Client: The target is 7,8-dihydroneopterin aldolase from an unclassified Oleiphilus, possibly just one domain of it.

Target sequence: MAQDYSEVLIEKLEIDASIGVFEWEKQIKQTLLFDLALVCDFSAAAESDAIEDAIDYVAVCQEIERITLAKHHQLLEYLADKIAASLFNSFAISAIELKISKPGAVPNTRSVGVRVKRTREQHSHA

Starting minibinder: MSAEKKRELSHAKQHLKVLLKSFGLEEGESFESVYDAFKKNGASENALDMLKKLFEIIEELEQ

Structure prediction before any mutation:
Amino acid sequence: MAQDYSEVLIEKLEIDASIGVFEWEKQIKQTLLFDLALVCDFSAAAESDAIEDAIDYVAVCQEIERITLAKHHQLLEYLADKIAASLFNSFAISAIELKISKPGAVPNTRSVGVRVKRTREQHSHA
Amino acid sequence: MSAEKKRELSHAKQHLKVLLKSFGLEEGESFESVYDAFKKNGASENALDMLKKLFEIIEELEQ
């Protein structure tokens, strides 16, 4: 039997953030790009056509922004870890893939970044 | 200049170079010339602020 596999997608969410290990970076805002795939069962929403049964992707984006703008973060790894943890705690998702890209950080690249892939079970034991 | 200040300066200059290149500009232009070019090319408020701050940061680090 094929397993029902559904994802809510957020692509290229842009947030101007205080990020980086250099002191001068604390004086500017650098655009970060967030790409997410949130594994969830949205069969109820698909049946009902009711917003109450769906993952609120606006609220997801707002939570990402809140965490990202709460303080200066040095590492994308740390920021990604905190975002993933918060999303598991706030939303009914079973797994997450999150990519954070920092364009303009290294000459001759389109961007550098991190990607995390986690399940709710891995989060609970981390 | 300390090793830490040299690393800060080098990194800031790299960032400025990437920012300028995104608008088709090279290093060595005056702030006023570059700023005017950014405005004429529709640069965002954040890009304009970053440009201004990078010029200031680099100038301060070179002192």
């Amino acid at each position: 039997m094929a397993q029902d596999y559904s994802e809510v997608l957020i692509e290229k969410l842009e947030i101007d953030a205080s990020i980086g290990v250099f002191e001068w970076e604390k004086q500017i805002k650098q655009t970060l790009l967030f790409d997410l795939a949130l594994v969830c069962d949205f069969s109820a929403a698909a049946e009902s056509d009711a917003i109450e049964d769906a993952i609120d992707y606006v609220a997801v984006c707002q939570e990402i922004e809140r965490i990202t703008l709460a303080k200066h973060h040095q590492l994308l790894e740390y920021l990604a870890d905190k975002i993933a943890a918060s999303l598991f705690n706030s939303f009914a998702i079973s797994a997450i893939e999150l990519k954070i890209s920092k364009p303009g950080a290294v000459p001759n690249t389109r961007s550098v970044g991190v990607r995390v892939k986690r399940t709710r079970e891995q989060h609970s034991h981390a | 200049m300390s090793a830490e200040k040299k690393r800060e300066l080098s990194h800031a200059k790299q960032h400025l170079k990437v920012l300028l290149k995104s608008f088709g500009l090279e290093e060595g232009e005056s702030f006023e010339s570059v700023y005017d070019a950014f405005k004429k090319n529709g640069a965002s408020e954040n890009a304009l602020d970053m440009l201004k701050k990078l010029f200031e940061i680099i100038e301060e680090l070179e002192q």

Consultant: Nothing here is measured in a laboratory: the structures are computed, and each effect is judged from a model's prediction of the interface.

Client: The first step makes two mutations in the binder, p.His15Arg and p.Asn41Lys. What happens?

Consultant: The predicted effect is positive, and the pair becomes part of the parent sequence. In binder helix 1, His15 rests against target Trp24 and Gln30. The longer arginine keeps Trp24, hydrogen bonds to Gln30 and reaches target Gly104. Position 41, in helix 2, has no lasting contact either way. Arginine is the likelier contributor, but this step cannot separate them.

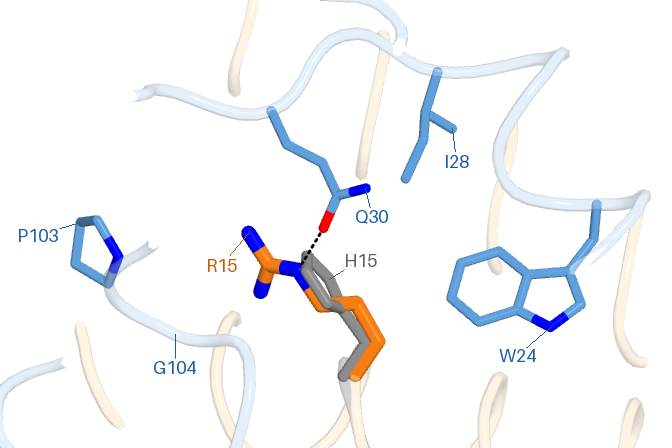
The p.His15Arg site with target Trp24, Gln30 and Gly104, showing the old side chain in gray, the new one in orange and target residues in blue. These views use one predicted model apiece and draw its polar contacts as dashes; the text follows the consensus of the predictions, so the two can differ.

Client: What about p.Val18Gly, in helix 1?

Consultant: It has a positive predicted effect and is carried forward. Valine lies against target loop residues Gly104 and Pro107, which glycine only grazes. Binder Lys17 now meets Pro107, and Arg15 shifts its packing from Gly104 to target Ala105, though binder Glu8 loses hydrogen bonds. Removing the side chain may let the helix settle closer to the loop.

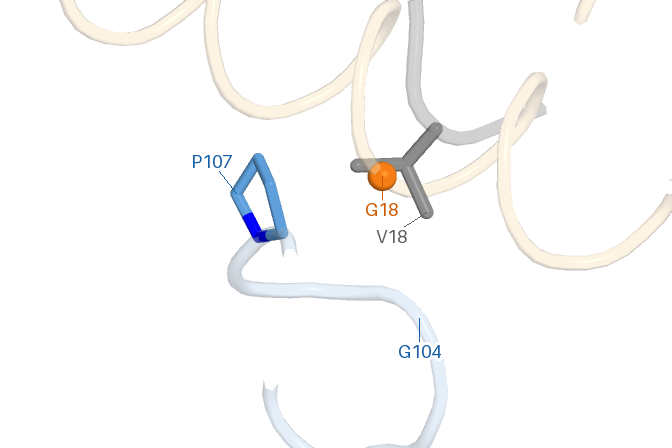
The p.Val18Gly site beside target Gly104 and Pro107.

Client: And p.Arg15Asp?

Consultant: The predicted effect is strongly negative, so Arg15 stays. In the parent sequence it touches target Trp24 and Ala105 and hydrogen bonds to Gln30 and the Gly104 backbone. The variant cannot be placed reliably. Aspartate probably lacks the reach, and it brings negative charge near target Glu25.

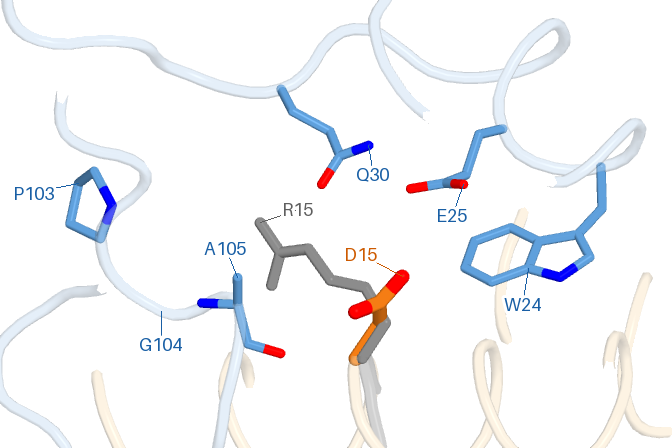
The p.Arg15Asp variant laid onto the earlier pose, with target Trp24, Glu25, Gln30 and Gly104.

Client: How do p.His11Gln and p.Met50Gln fare together?

Consultant: Their predicted effect is negative, and neither is kept. Binder position 11 touches target Phe22 either way. In helix 3, Met50 leans on target Ile28, whereas glutamine turns to Lys29 and bonds to its backbone. Binder Arg15 gains a salt bridge to target Glu25 but loses its Gly104 bond. The new polar contacts may not repay the lost hydrophobic one, though either mutation could be responsible.

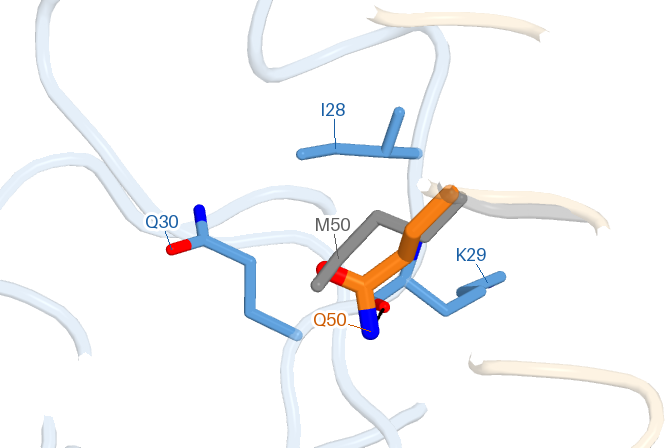
The p.Met50Gln site with target Ile28, Lys29 and Gln30.

Client: What does p.Lys53Phe do in helix 3?

Consultant: It has a large negative predicted effect and is dropped. Lysine lies along target Ile28, and the ring adds contact with Trp24 and Gln27. However, binder Glu8 loses its backbone bond to Trp24, and binder Ile57 loses Gln27. The rigid ring seems to disturb the surrounding fit.

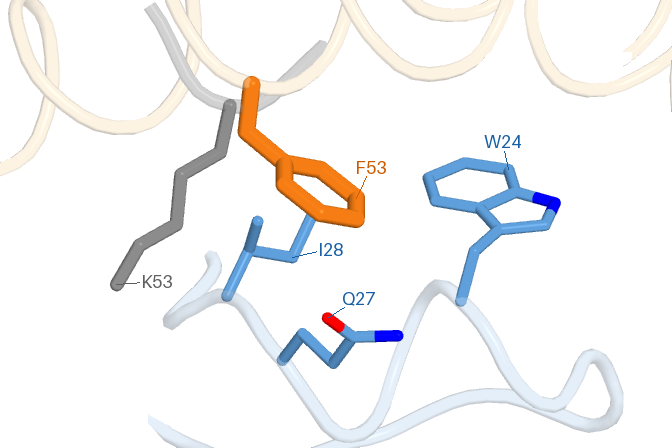
The p.Lys53Phe site with target Trp24, Gln27 and Ile28.

Client: And p.Ser33Thr, in helix 2?

Consultant: The predicted effect is neutral, and the parent sequence stands. Neither residue makes lasting contact with the target, so an extra methyl group has little to act on.

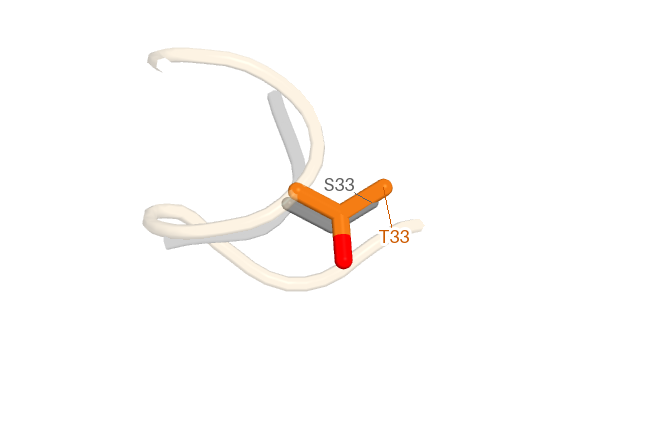
The p.Ser33Thr site, with no target residue close enough to draw.

Client: What comes of p.Ala12Tyr, in helix 1?

Consultant: A strongly negative predicted effect, so alanine remains. Its methyl group sits against target Trp24, and with tyrosine no dependable binding arrangement emerges. There is probably no room for a second ring there.

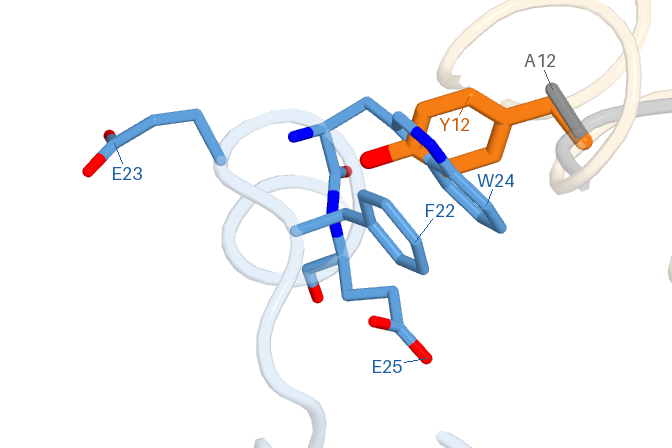
The p.Ala12Tyr variant laid onto the earlier pose, with target Phe22, Glu23, Trp24 and Glu25.

Client: Suppose we combine p.Gly18Lys and p.Ile57Leu?

Consultant: The predicted effect is strongly negative, and both are discarded. Binder Gly18 skims target Gly104 and Pro107, while Ile57 in helix 3 contacts target Trp24 and Gln27. The variant's placement is uncertain. Lysine may crowd the loop, or leucine's different branching may fit poorly; the pair cannot tell us which.

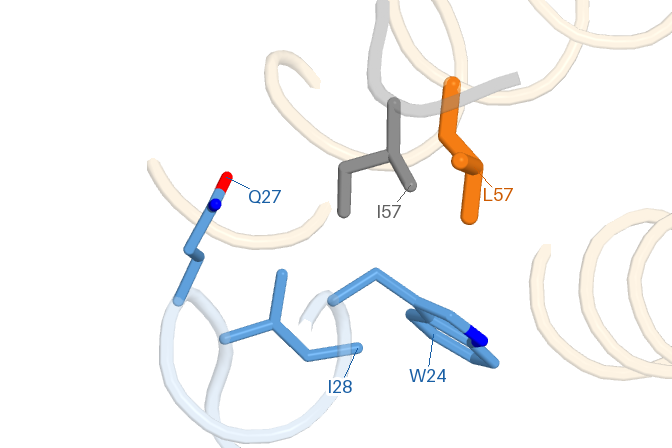
The p.Ile57Leu site with target Trp24, Gln27 and Ile28.

Client: What about p.Arg15Ser?

Consultant: Here the predicted effect is strongly negative, and arginine is retained. Serine only brushes target Trp24 and Ala105, without arginine's bonds to Gln30 and Gly104. Binder Asn46 also loses its packing against target Lys29. Since serine is uncharged, short reach is a plausible problem shared with aspartate.

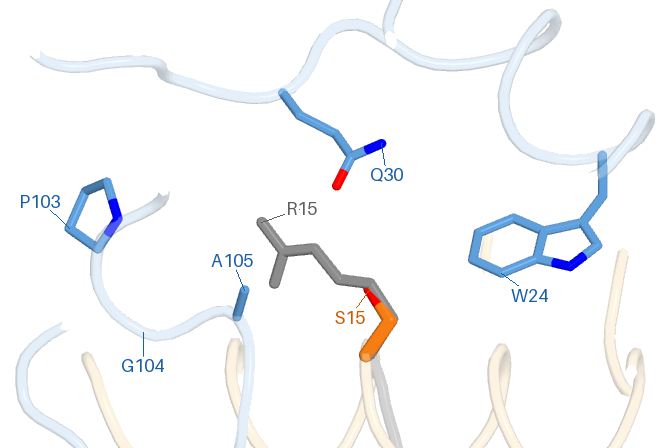
The p.Arg15Ser site with target Trp24, Gln30, Gly104 and Ala105.

Client: And p.Gln14Ala, also in helix 1?

Consultant: Its predicted effect is negative, so Gln14 stays. Glutamine lies against target Pro107, while alanine scarcely reaches that residue or Ala105. Even a polar side chain can cover a proline ring with its methylene groups, which is probably what is lost.

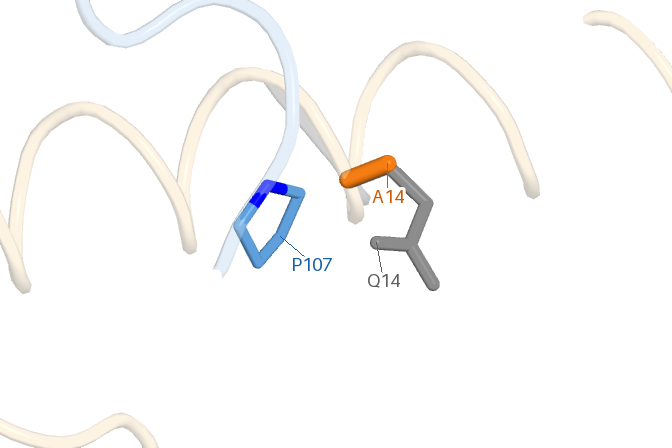
The p.Gln14Ala site beside target Pro107.

Client: Further along that helix, how does p.Lys21Gln do?

Consultant: The predicted effect is positive, and it joins the parent sequence. Lysine touches target Pro107 and Asn108 and hydrogen bonds to the latter. Glutamine keeps Pro107 and bonds to both the side chain and backbone of Asn108. Binder Leu19 also gains a backbone-to-backbone bond with target Gly104. An amide, able to donate and accept hydrogen bonds, appears to suit this loop.

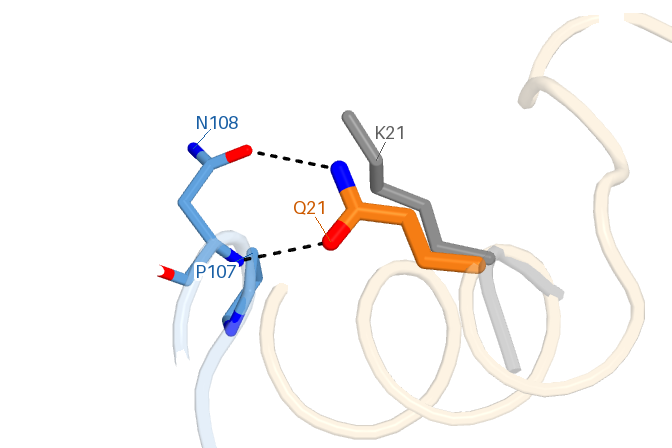
The p.Lys21Gln site with target Pro107 and Asn108.

Client: What about p.Glu8Gln, early in helix 1?

Consultant: The predicted effect is neutral, and Glu8 stays. Both residues lie against target Phe22 and Trp24 and make a backbone hydrogen bond to Trp24. The negative charge therefore seems dispensable in this parent sequence.

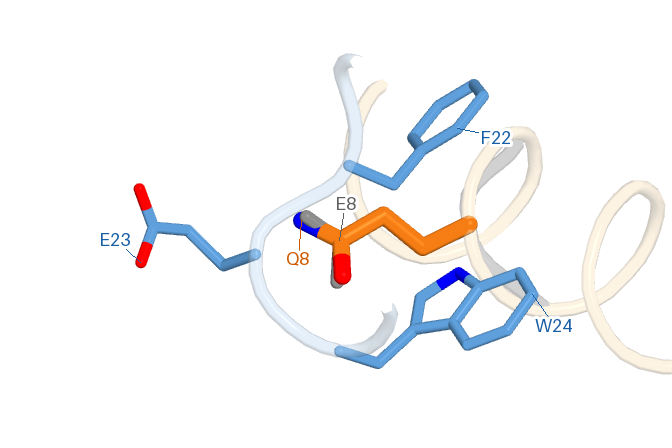
The p.Glu8Gln site with target Phe22, Glu23 and Trp24.

Client: And p.Leu19His with p.Leu61Val?

Consultant: Together they have a large negative predicted effect and are set aside. His19 in helix 1 lacks leucine's backbone bond to target Gly104. In helix 3, Leu61 grazes target Trp24, and valine loses even that. The leucines may also support the binder's fold, but neither mutation is isolated.

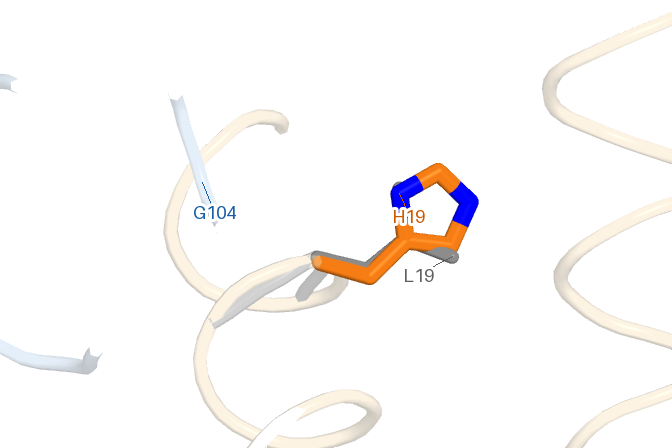
The p.Leu19His site beside target Gly104.

Client: What does p.Glu8Lys give?

Consultant: A strongly negative predicted effect, leaving the parent sequence unchanged. Glutamate sits against target Phe22 and Trp24, but the lysine variant has no trustworthy placement. Glutamine is tolerated, so lost negative charge is unlikely to be the whole cause. Lysine may be poorly matched to the nearby target backbone NH groups, since its side chain cannot accept hydrogen bonds.

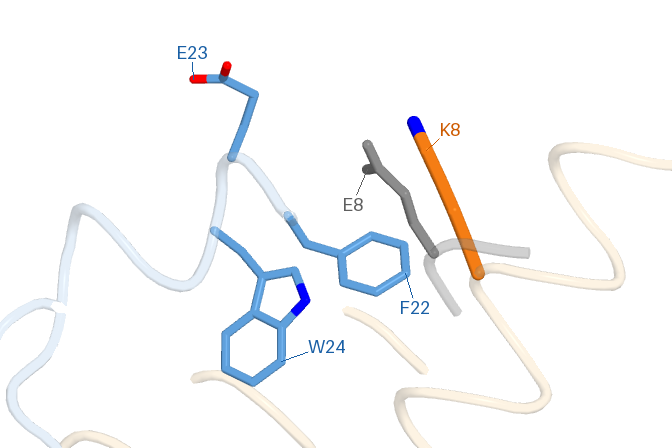
The p.Glu8Lys site with target Phe22, Glu23 and Trp24.

Client: How about p.His11Gly, in the same helix?

Consultant: This has a positive predicted effect and enters the parent sequence. Histidine presses on target Phe22, whereas glycine hardly touches Phe22 or Trp24. Binder Glu8 now contacts target Glu23 and regains hydrogen bonds to the backbone of Glu23 and Trp24. Clearing space may let it sit better.

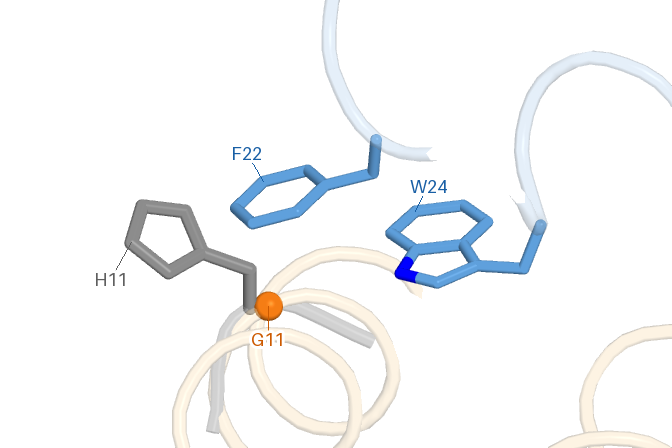
The p.His11Gly site with target Phe22 and Trp24.

Client: And p.Leu54Phe, in helix 3?

Consultant: The predicted effect is negative, so leucine is kept. It contacts target Trp24, and phenylalanine adds Ile28, but binder Gln14 comes away from target Pro107. Extra bulk on one side may tilt the binder off the other.

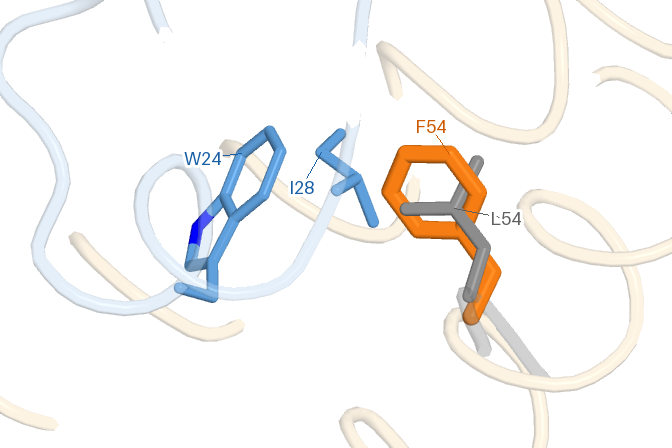
The p.Leu54Phe site with target Trp24 and Ile28.

Client: What happens with p.Arg7Tyr and p.Arg15His, both in helix 1?

Consultant: The pair's predicted effect is negative, and it is not adopted. Tyr7 rests on target Phe22, which Arg7 only skims. His15 keeps target Trp24, Ala105 and the Gln30 bond, but lacks the bond to the Gly104 backbone. That loss could explain the result, though tyrosine may contribute.

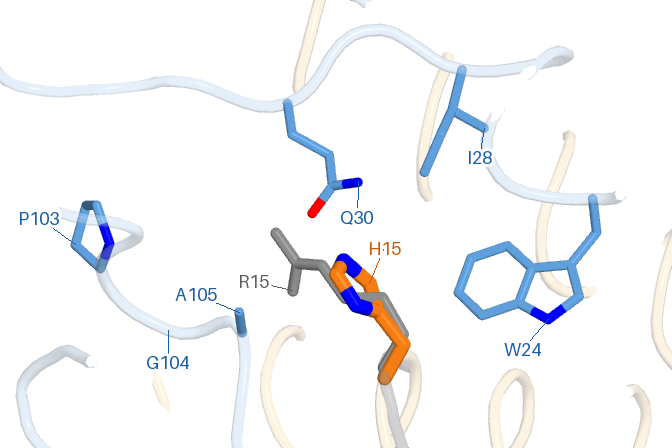
The p.Arg15His site with target Trp24, Gln30, Gly104 and Ala105.

Client: And p.Asn46Asp, in helix 3?

Consultant: Its predicted effect is strongly negative, so Asn46 remains. Asparagine touches target Asp16 and Lys29 and hydrogen bonds to the Lys29 backbone. Aspartate has nearly the same shape but loses those contacts and puts a negative charge beside Asp16, making repulsion the likely cause.

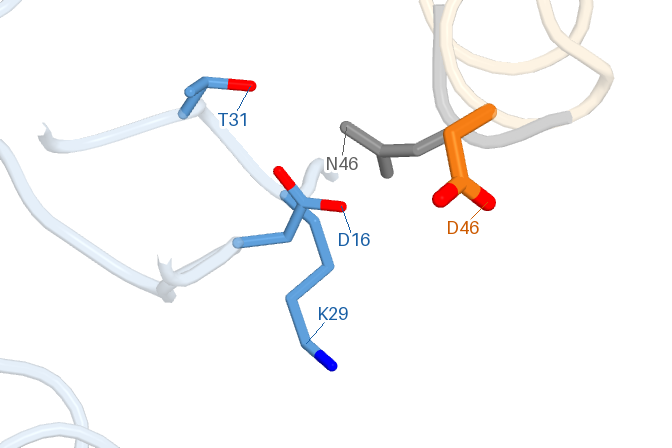
The p.Asn46Asp site with target Asp16, Lys29 and Thr31.

Client: Which design comes out best overall?

Consultant: The one carrying p.His11Gly, p.His15Arg, p.Val18Gly, p.Lys21Gln and p.Asn41Lys. It is predicted to be far better than the start, with a confidently modelled interface.

Final sequence: MSAEKKRELSGAKQRLKGLLQSFGLEEGESFESVYDAFKKKGASENALDMLKKLFEIIEELEQ

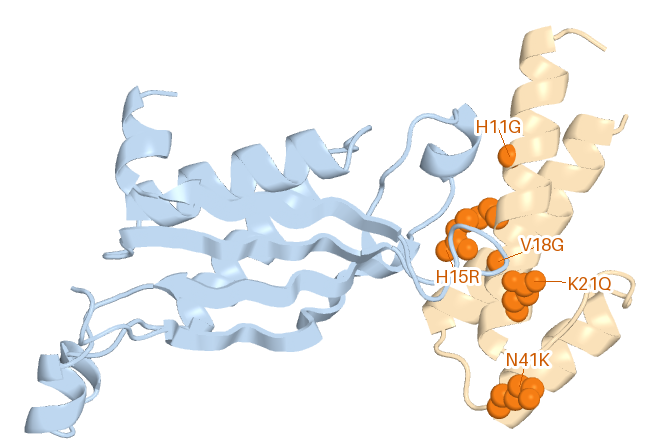
The whole final complex, with the target in pale blue, the binder in pale orange and side chains that differ from the start as orange spheres.

Client: So what does this target want from a binder?

Consultant: The predictions favor a close fit around target Trp24 and along the loop from Gly104 to Asn108. Trp24 is surrounded by binder Glu8, Ala12, Arg15, Leu54 and Ile57. Position 8 takes glutamate or glutamine, 12 needs to stay small, and 15 favors arginine, long enough to bond to both target Gln30 and Gly104.

Along the loop, binder Gln14 and Lys17 cover target Pro107, Gln21 offers an amide to Asn108, and the Leu19 backbone bonds to Gly104. Glycine is favored at binder positions 11 and 18, apparently by making room. In helix 3, the flexible Met50 and Lys53 lie on target Ile28, and neutral Asn46 sits beside target Asp16.

The predictions disfavor aromatic rings at binder positions 12, 53 and 54, short side chains at 14 and 15, lysine at 8 and aspartate at 46. Added contact is worth little here if it costs the contacts already in place.